An antibody Fv against a putative PIN family toxin

A surface that mixes charged and nonpolar side chains sets a binder two tasks at once. It must cover the nonpolar patches closely, and it must give each charge it buries a partner to replace the displaced water. The site considered here, on a putative PIN family toxin component of a toxin-antitoxin system from Bacteria candidate phyla, is such a surface, formed largely by loops and helices. All structures and changes in binding described here come from computation, not experiment.

The target sequence is: MRVVFDTNILISAFLWQKRLKLIYQAIRQNQLTPCFTKETWDEFLRALAYPKFKKQILKIGIAPDEITRLITSRYYFIPLTPEISVIKDDPSDNNILSAALVTKSEFIISGDRHLLSLKKFVDIPILSPQQFLKRFKKSKTQK

The starting antibody Fv is: VH: QVQLQQSDAELVKPGASVKISCKASGYTFTNFFMHWVKQKPEQGLEWIGYIDPWDGTTKYNEKFKGKATLTADKSSSTAYMQLNSLTSEDSAVYFCKMNDVGYWGQGTTLTVSS VL: DIVMTQSQKFMSTSLGNRVSVTCKASQNIQGLLAWFQQKPGQSPKTLIYSASFRDSGVPDRFTGSGSGTDFTLTINNVQSEDLAEYFCQQFYTDPTTFGGGTKLEIK

Backbone model:
């Protein structure tokens, strides 16, 4: 299952695993394939350097290189994106939409109200982590 | 292997109704939208609408509101399109398709003849 | 509604040639356009999505280009199996709409 994550959601799945541990486990077990373009991958790498994540990384003892190695061993990467401007004045959100489109992702997972208000983009549903986990659990029992 | 298997061709009289089925296999039915498209040789392709099988949400092209009704059965992984009050203008090939850009069914030919 | 115009209804070419099928949108659709191939008696098959991205299993001789309102499907080194009708579709806004189609003949 190919999925594009909001950068903060994906990082939180590694650092604060309590509520998002099923996402982390599904990536480790090759059940979810995190999808990126050049723009969304660079944003992910920058976000790992933010002070709020550095403090949590030190607390749990995981190296940022361990996070990136796991993701790059699982991810689907397309270096080029189409120019899409669906959300006015928000390049980060538009990059997420572009990534989902070109990787043919099945879902977009975000906590951002602006993205969530779209509900879908070119038939790719935009779901909160809780909404996604509900669908993901049901998908596993139907297989 | 994704497959969309549509019901057989139909020959019906004006004023009747018809229900065309589209059975999905090879993927998780509730994770993708199901679209319906009308094709006429001289008038091309027209989008009818979609259904989200997850929650039953539908959207229709305004041109087909009242003409088409879209439903889905999760237990059988089957989408349905009902066409009402048939006229000769409804004679066409009808396709189901998975999402905006995805797999197409084989088509169902509808002939409305007096 | 966004009108998609394929100005050429018919095109004829020879094996090995290069052909270009054009599609024009009535307003800016950015890159939210797909190209479909429909062979006689068959259902449509996706060739190109998001204006320029080849779908899985589509030969490299099919290329898509354009953005905004003007889009082109280019078929290099035309083969006999390319005898088909080619449609564009915009998915920028609902209702999603199709071009009128371009029938390619191989002489």
């Amino acid at each position: 299952m190919r999925v594009v994550f909001d950068t903060n959601i994906l990082i939180s799945a590694f650092l604060w695993q309590k509520r998002l541990k099923l996402i982390y486990q599904a990536i480790r077990q090759n059940q979810l394939t995190p999808c990126f373009t050049k723009e969304t991958w660079d944003e992910f790498l920058r976000a790992l350097a933010y002070p709020k994540f550095k403090k949590q990384i030190l607390k749990i003892g995981i190296a940022p290189d361990e996070i990136t190695r796991l993701i790059t061993s699982r991810y689907y990467f397309i270096p080029l994106t189409p120019e899409i401007s669906v959300i006015k004045d928000d390049p980060s959100d538009n990059n997420i939409l572009s990534a989902a489109l070109v990787t043919k992702s099945e879902f977009i997972i975000s906590g951002d109200r602006h993205l969530l208000s779209l509900k879908k983009f070119v038939d790719i549903p935009i779901l909160s982590p809780q909404q996604f986990l509900k669908r993901f659990k049901k998908s596993k029992t139907q297989k | 292997q994704v497959q969309l298997q549509q019901s057989d061709a139909e020959l019906v009289k004006p004023g009747a109704s018809v229900k065309i089925s589209c059975k999905a296999s090879g993927y998780t039915f509730t994770n993708f939208f199901m679209h319906w498209v009308k094709q006429k040789p001289e008038q091309g392709l027209e989008w009818i609408g979609y259904i989200d099988p997850w929650d039953g949400t539908t959207k229709y092209n305004e041109k087909f509101k009242g003409k088409a009704t879209l439903t889905a059965d999760k237990s059988s992984s089957t989408a349905y399109m009902q066409l009402n009050s048939l006229t000769s203008e409804d004679s066409a090939v009808y396709f189901c398709k998975m999402n905006d850009v995805g797999y197409w069914g084989q088509g169902t030919t509808l002939t409305v003849s007096s | 509604d966004i009108v998609m115009t394929q100005s050429q209804k018919f095109m004829s070419t020879s094996l090995g040639n290069r052909v270009s099928v054009t599609c024009k949108a009535s307003q800016n659709i950015q890159g939210l356009l797909a190209w479909f191939q429909q062979k006689p008696g068959q259902s449509p098959k996706t060739l190109i999505y998001s204006a320029s991205f080849r779908d899985s299993g589509v030969p490299d001789r099919f290329t898509g280009s354009g953005s905004g309102t003007d889009f082109t499907l280019t078929i290099n080194n035309v083969q006999s199996e390319d005898l088909a009708e080619y449609f564009c579709q915009q998915f920028y806004t609902d209702p999603t709409t199709f071009g009128g189609g371009t029938k390619l003949e191989i002489k």

HC and LC denote the antibody's heavy and light chains, each numbered sequentially. Residues without a chain label belong to the target.

In the starting model, HC His35, HC Asn99 and HC Asp100 gather around Asp123, while HC Trp54 lies against the helix bearing Arg135 and Lys138. The light chain covers Pro82, Leu101, Val102, Phe121 and Val122, and LC Asp55 forms a salt bridge with Lys104. Each mutant is made from the current lead, initially this starting design, and compared with it.

1. HC Tyr50His is predicted to be damaging. The tyrosine, in the second heavy-chain binding loop (CDR-H2), packs against Lys120, whereas histidine only grazes Lys120 and Asp123. An aromatic face is a good partner for the long hydrocarbon stem of lysine, and the smaller ring probably covers too little of it.

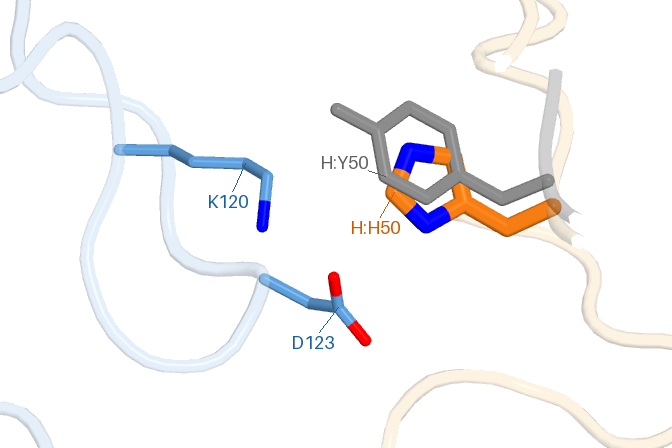
HC Tyr50His near Lys120 and Asp123, with the old side chain in gray, the new one in orange and target residues in blue. Dashes in these pictures mark polar contacts in a single prediction; the text counts only contacts that most of the models share.

2. The double mutant HC Phe32Val/LC Leu32Trp is predicted to be severely damaging. In the current lead, HC Phe32 of CDR-H1 rests on Glu106 and LC Leu32 of CDR-L1 on Phe121. The mutant yields no reliable model of the complex, so its contacts are unknown. Valine may leave a gap and tryptophan may crowd its neighbours, but the effects cannot be separated.

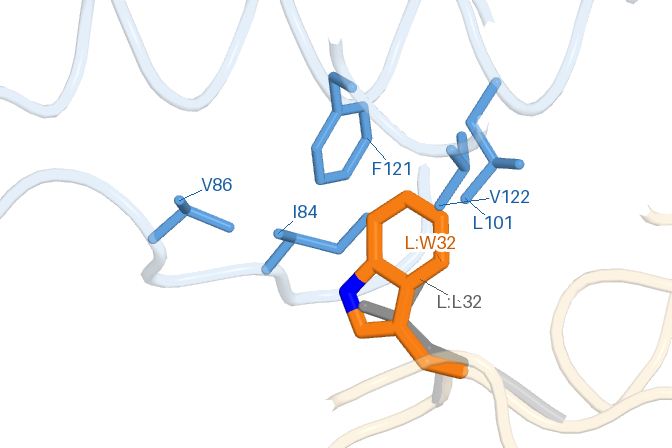
LC Leu32Trp superimposed on the earlier design's pose, with Ile84, Val86, Leu101, Phe121 and Val122.

3. For HC Phe33Leu, the predicted effect is damaging. This CDR-H1 phenylalanine spans Lys120, Asp123 and Pro125, but leucine reaches only Asp123, and HC His35 also stops packing against that aspartate. Since leucine is itself nonpolar, the loss suggests that the breadth of the flat ring matters here.

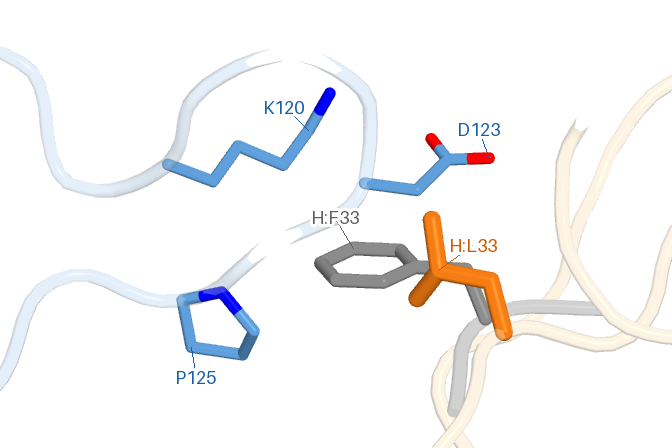
HC Phe33Leu with Lys120, Asp123 and Pro125.

4. HC Phe32Leu on its own is predicted to be highly damaging. The phenylalanine lies against Glu106, and with leucine in its place no trustworthy binding arrangement emerges. Leucine may lack the reach to maintain that contact and offers nothing to the carboxylate, although so modest a contact does not fully explain so large a loss.

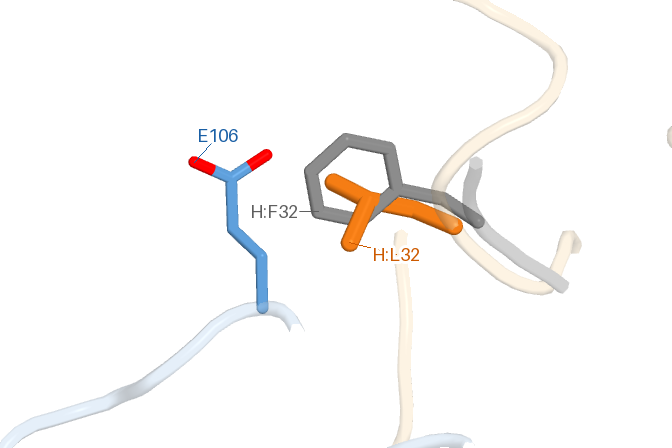
HC Phe32Leu beside Glu106.

5. A strongly damaging effect is predicted for HC Tyr50Leu. The ring that packs on Lys120 is removed, and the complex can no longer be modelled with confidence. Leucine fares worse against the current lead than histidine does, perhaps because it has neither an aromatic face nor a polar group to offer the lysine.

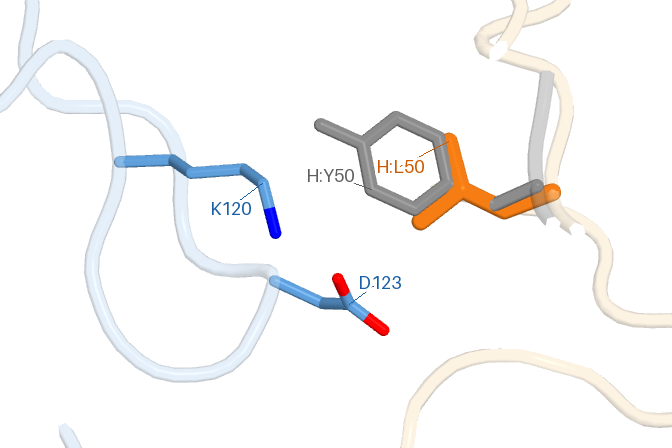
HC Tyr50Leu near Lys120 and Asp123.

6. Combining HC Phe32Asn/LC Gln30Leu is predicted to be very damaging. Asparagine is polar but short, and may fail to replace the ring against Glu106. In CDR-L1, LC Gln30 packs on Ser85 and hydrogen-bonds to its backbone, a bond that a leucine side chain cannot make. No dependable pose is available to show which change matters more.

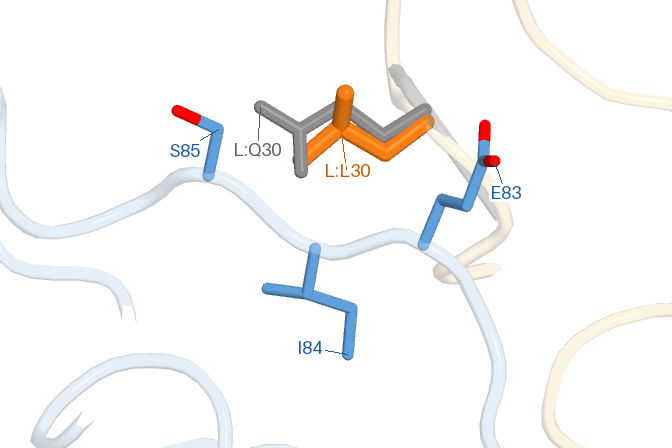
LC Gln30Leu laid onto the earlier design's pose, with Glu83, Ile84 and Ser85.

7. HC Trp54Tyr/LC Leu32Gly is predicted to be severely damaging. The CDR-H2 tryptophan lies against Arg135 and Lys138, where its broad, electron-rich ring suits long cationic side chains, and tyrosine offers less surface. Glycine removes the side chain that meets Phe121 altogether. Either change could contribute, and the mutant's placement on the target is too uncertain to say more.

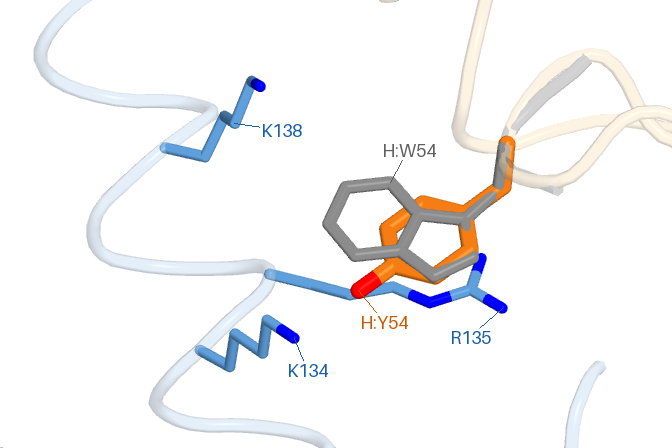
HC Trp54Tyr overlaid on the earlier design's pose, with Lys134, Arg135 and Lys138.

8. The pair HC Asn31Pro/LC Phe53Met is predicted to be highly damaging. In the current lead, HC Asn31 sits against Glu106 and Phe107, and LC Phe53 of CDR-L2 covers Pro82 and Val102. Proline constrains the backbone and cannot donate a hydrogen bond, while methionine replaces a rigid ring with a flexible chain. Both are plausible costs, but no credible complex is obtained in which to examine them.

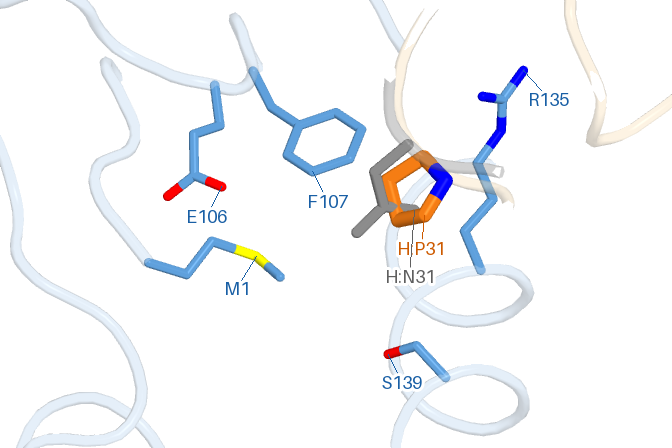
HC Asn31Pro among Met1, Glu106, Phe107, Arg135 and Ser139.

9. With HC Phe33Asn/HC Asn99His, the change is predicted to be damaging. HC Asn33 hydrogen-bonds to Asp123, and HC His99 in CDR-H3 adds a hydrogen bond to the backbone of the same residue, both while packing against it. However, the phenylalanine's contacts with Lys120 and Pro125 disappear, as they do with leucine. New hydrogen bonds largely replace bonds to water, and here they apparently fail to make up for the lost packing.

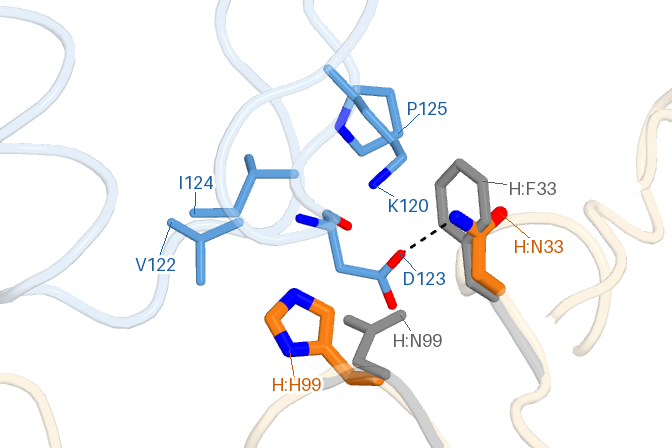
HC Phe33Asn/HC Asn99His with Lys120, Val122, Asp123, Ile124 and Pro125.

10. HC Tyr50Gln/LC Phe91Met is predicted to be damaging. Glutamine exchanges packing on Lys120 for a hydrogen bond to it. In CDR-L3, methionine preserves the phenylalanine's contact with Val122, which LC Leu32 now also touches. The result agrees with a preference for tyrosine at HC position 50, though the methionine may share responsibility.

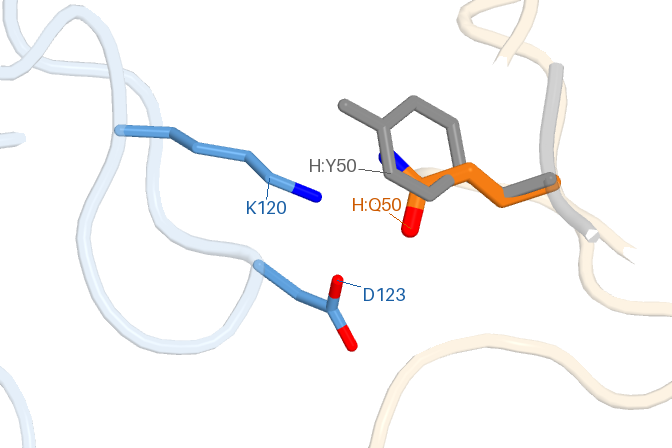
HC Tyr50Gln near Lys120 and Asp123.

11. The prediction for HC Asn31Lys/LC Gln30Val is that it is strongly damaging. Lysine might seem a natural partner for Glu106, but it needs more room than the asparagine that lies against Glu106 and Phe107, and Arg135 is nearby. Valine cannot supply the glutamine's hydrogen bond to the Ser85 backbone. Without a reliable pose, these remain possible causes only.

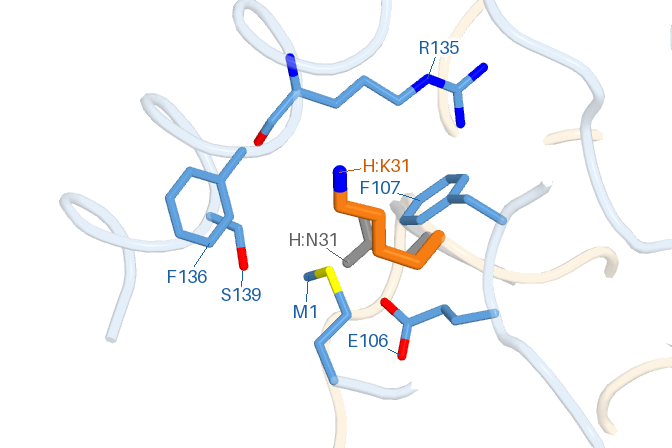
HC Asn31Lys placed on the earlier design's pose, with Met1, Glu106, Phe107, Arg135, Phe136 and Ser139.

12. HC Asp52Glu is predicted to be advantageous. The CDR-H2 aspartate scarcely reaches Arg135, whereas glutamate forms a salt bridge with it. The charge is unchanged, so the gain most likely comes from the extra methylene, which brings the carboxylate within pairing distance. HC His35 loses its packing on Asp123, evidently an affordable cost. This mutant becomes the current lead.

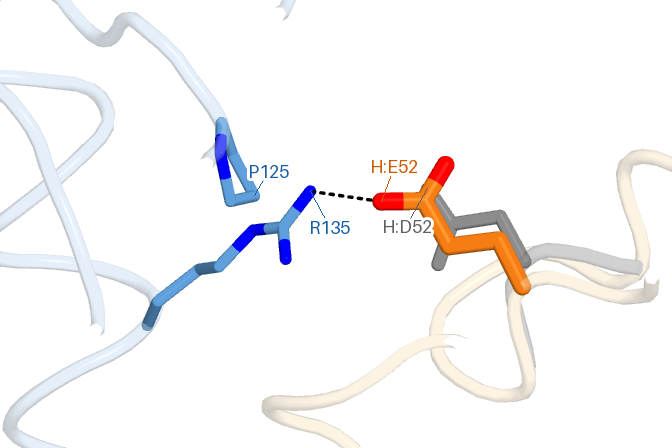
HC Asp52Glu with Pro125 and Arg135.

13. An advantageous effect is predicted for LC Gly31Val/LC Pro95Ser. Neither original residue makes steady contact with the target. The valine only brushes Pro82, Glu83 and Ile84, and the serine stays out of contact, but neighbouring LC Asp94 gains a salt bridge with Lys120. Removing the proline may let CDR-L3 shift toward the lysine, although neither mutation is tested alone. Both join HC Glu52 in the current lead.

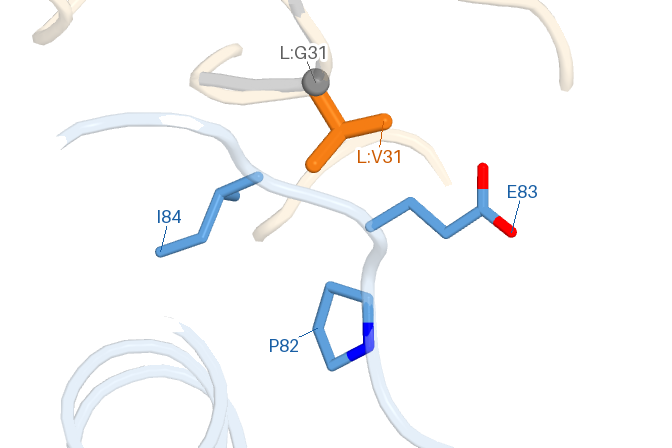
LC Gly31Val beside Pro82, Glu83 and Ile84.

14. LC Gln30Phe is predicted to be damaging. The ring packs against Ile84 and Ser85, and LC Val31 settles onto Pro82, but the hydrogen bond to the Ser85 backbone is gone. That bond appears to be worth more than the added nonpolar contact, a reading consistent with the earlier leucine and valine mutants. The current lead keeps its glutamine.

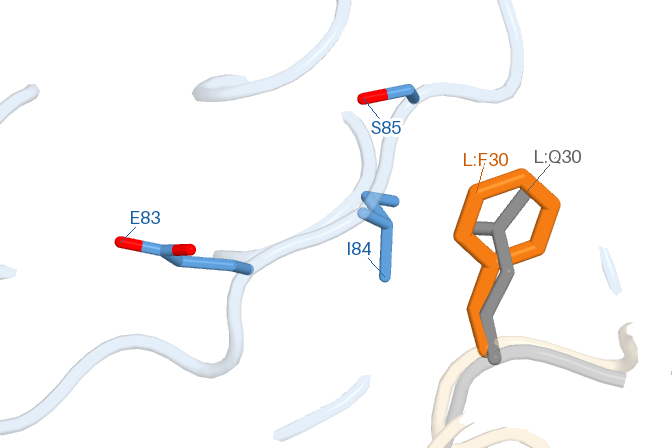
LC Gln30Phe with Glu83, Ile84 and Ser85.

15. Together, HC Phe32Lys/LC Phe91Tyr are predicted to be advantageous. Lysine still packs on Glu106 and adds a salt bridge, a combination of reach and positive charge that valine, leucine and asparagine lack. Tyrosine retains the contacts that LC Phe91 makes with Leu101 and Val122 in the current lead. HC Asp100 and LC Leu32 also close in on Val122, while LC Phe53 loses contact with Leu80. The salt bridge is an attractive explanation, but the gain belongs to the pair, and both mutations are kept.

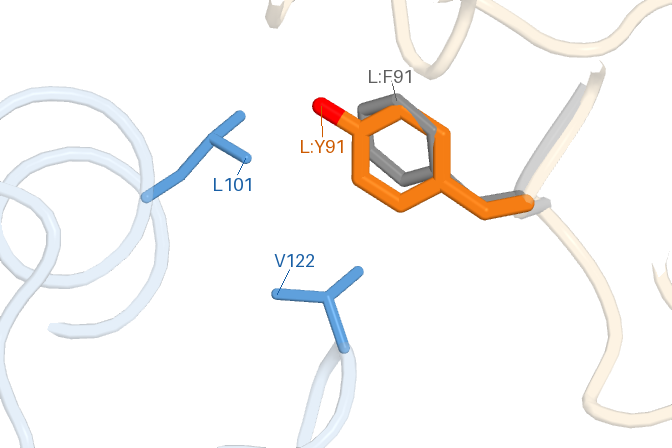
LC Phe91Tyr with Leu101 and Val122.

The best design overall carries HC Phe32Lys/HC Asp52Glu and LC Gly31Val/LC Phe91Tyr/LC Pro95Ser. It is predicted to bind far better than the starting design, and its interface is modelled with confidence.

Its sequence is: VH: QVQLQQSDAELVKPGASVKISCKASGYTFTNKFMHWVKQKPEQGLEWIGYIEPWDGTTKYNEKFKGKATLTADKSSSTAYMQLNSLTSEDSAVYFCKMNDVGYWGQGTTLTVSS VL: DIVMTQSQKFMSTSLGNRVSVTCKASQNIQVLLAWFQQKPGQSPKTLIYSASFRDSGVPDRFTGSGSGTDFTLTINNVQSEDLAEYFCQQYYTDSTTFGGGTKLEIK

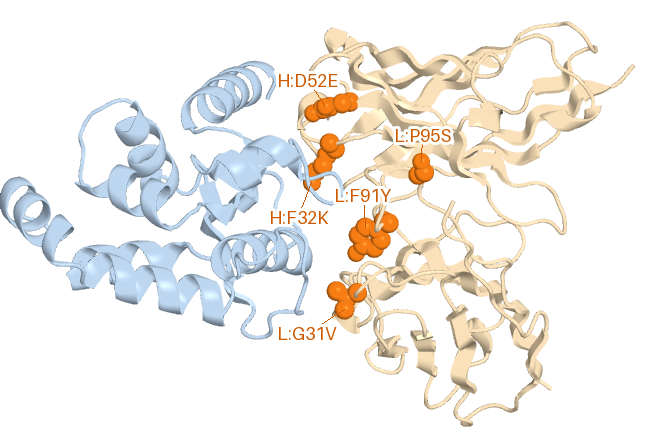
The final complex, with the target in pale blue, the binder in pale orange and the side chains that differ from the start as orange spheres.

The predictions favor a binder that pairs with this target's charges while keeping its aromatic packing intact. Arg135 is best met by glutamate at HC position 52. The preferred design also places HC Lys32 against Glu106 and LC Asp94 against Lys120, both interactions arising in double mutants, and retains the bridge from LC Asp55 to Lys104. HC Phe33 and HC Tyr50 supply the favored rings over Lys120, with the phenylalanine extending across Asp123 and Pro125, and LC Gln30 supplies a polar partner for the Ser85 backbone.

The remaining positions are less directly tested. HC His35, HC Asn99 and HC Asp100 surround Asp123, HC Asn31 hydrogen-bonds to Glu106, and HC Trp54 covers Arg135 and Lys138. LC Leu32, LC Tyr49, LC Phe53 and LC Tyr91 bring nonpolar surface to the patch formed by Pro82, Leu101, Val102, Phe121 and Val122. The predictions disfavor shrinking the rings at HC positions 33 and 50, even in exchange for hydrogen bonds, as well as smaller uncharged side chains at HC position 32 and nonpolar ones at LC position 30.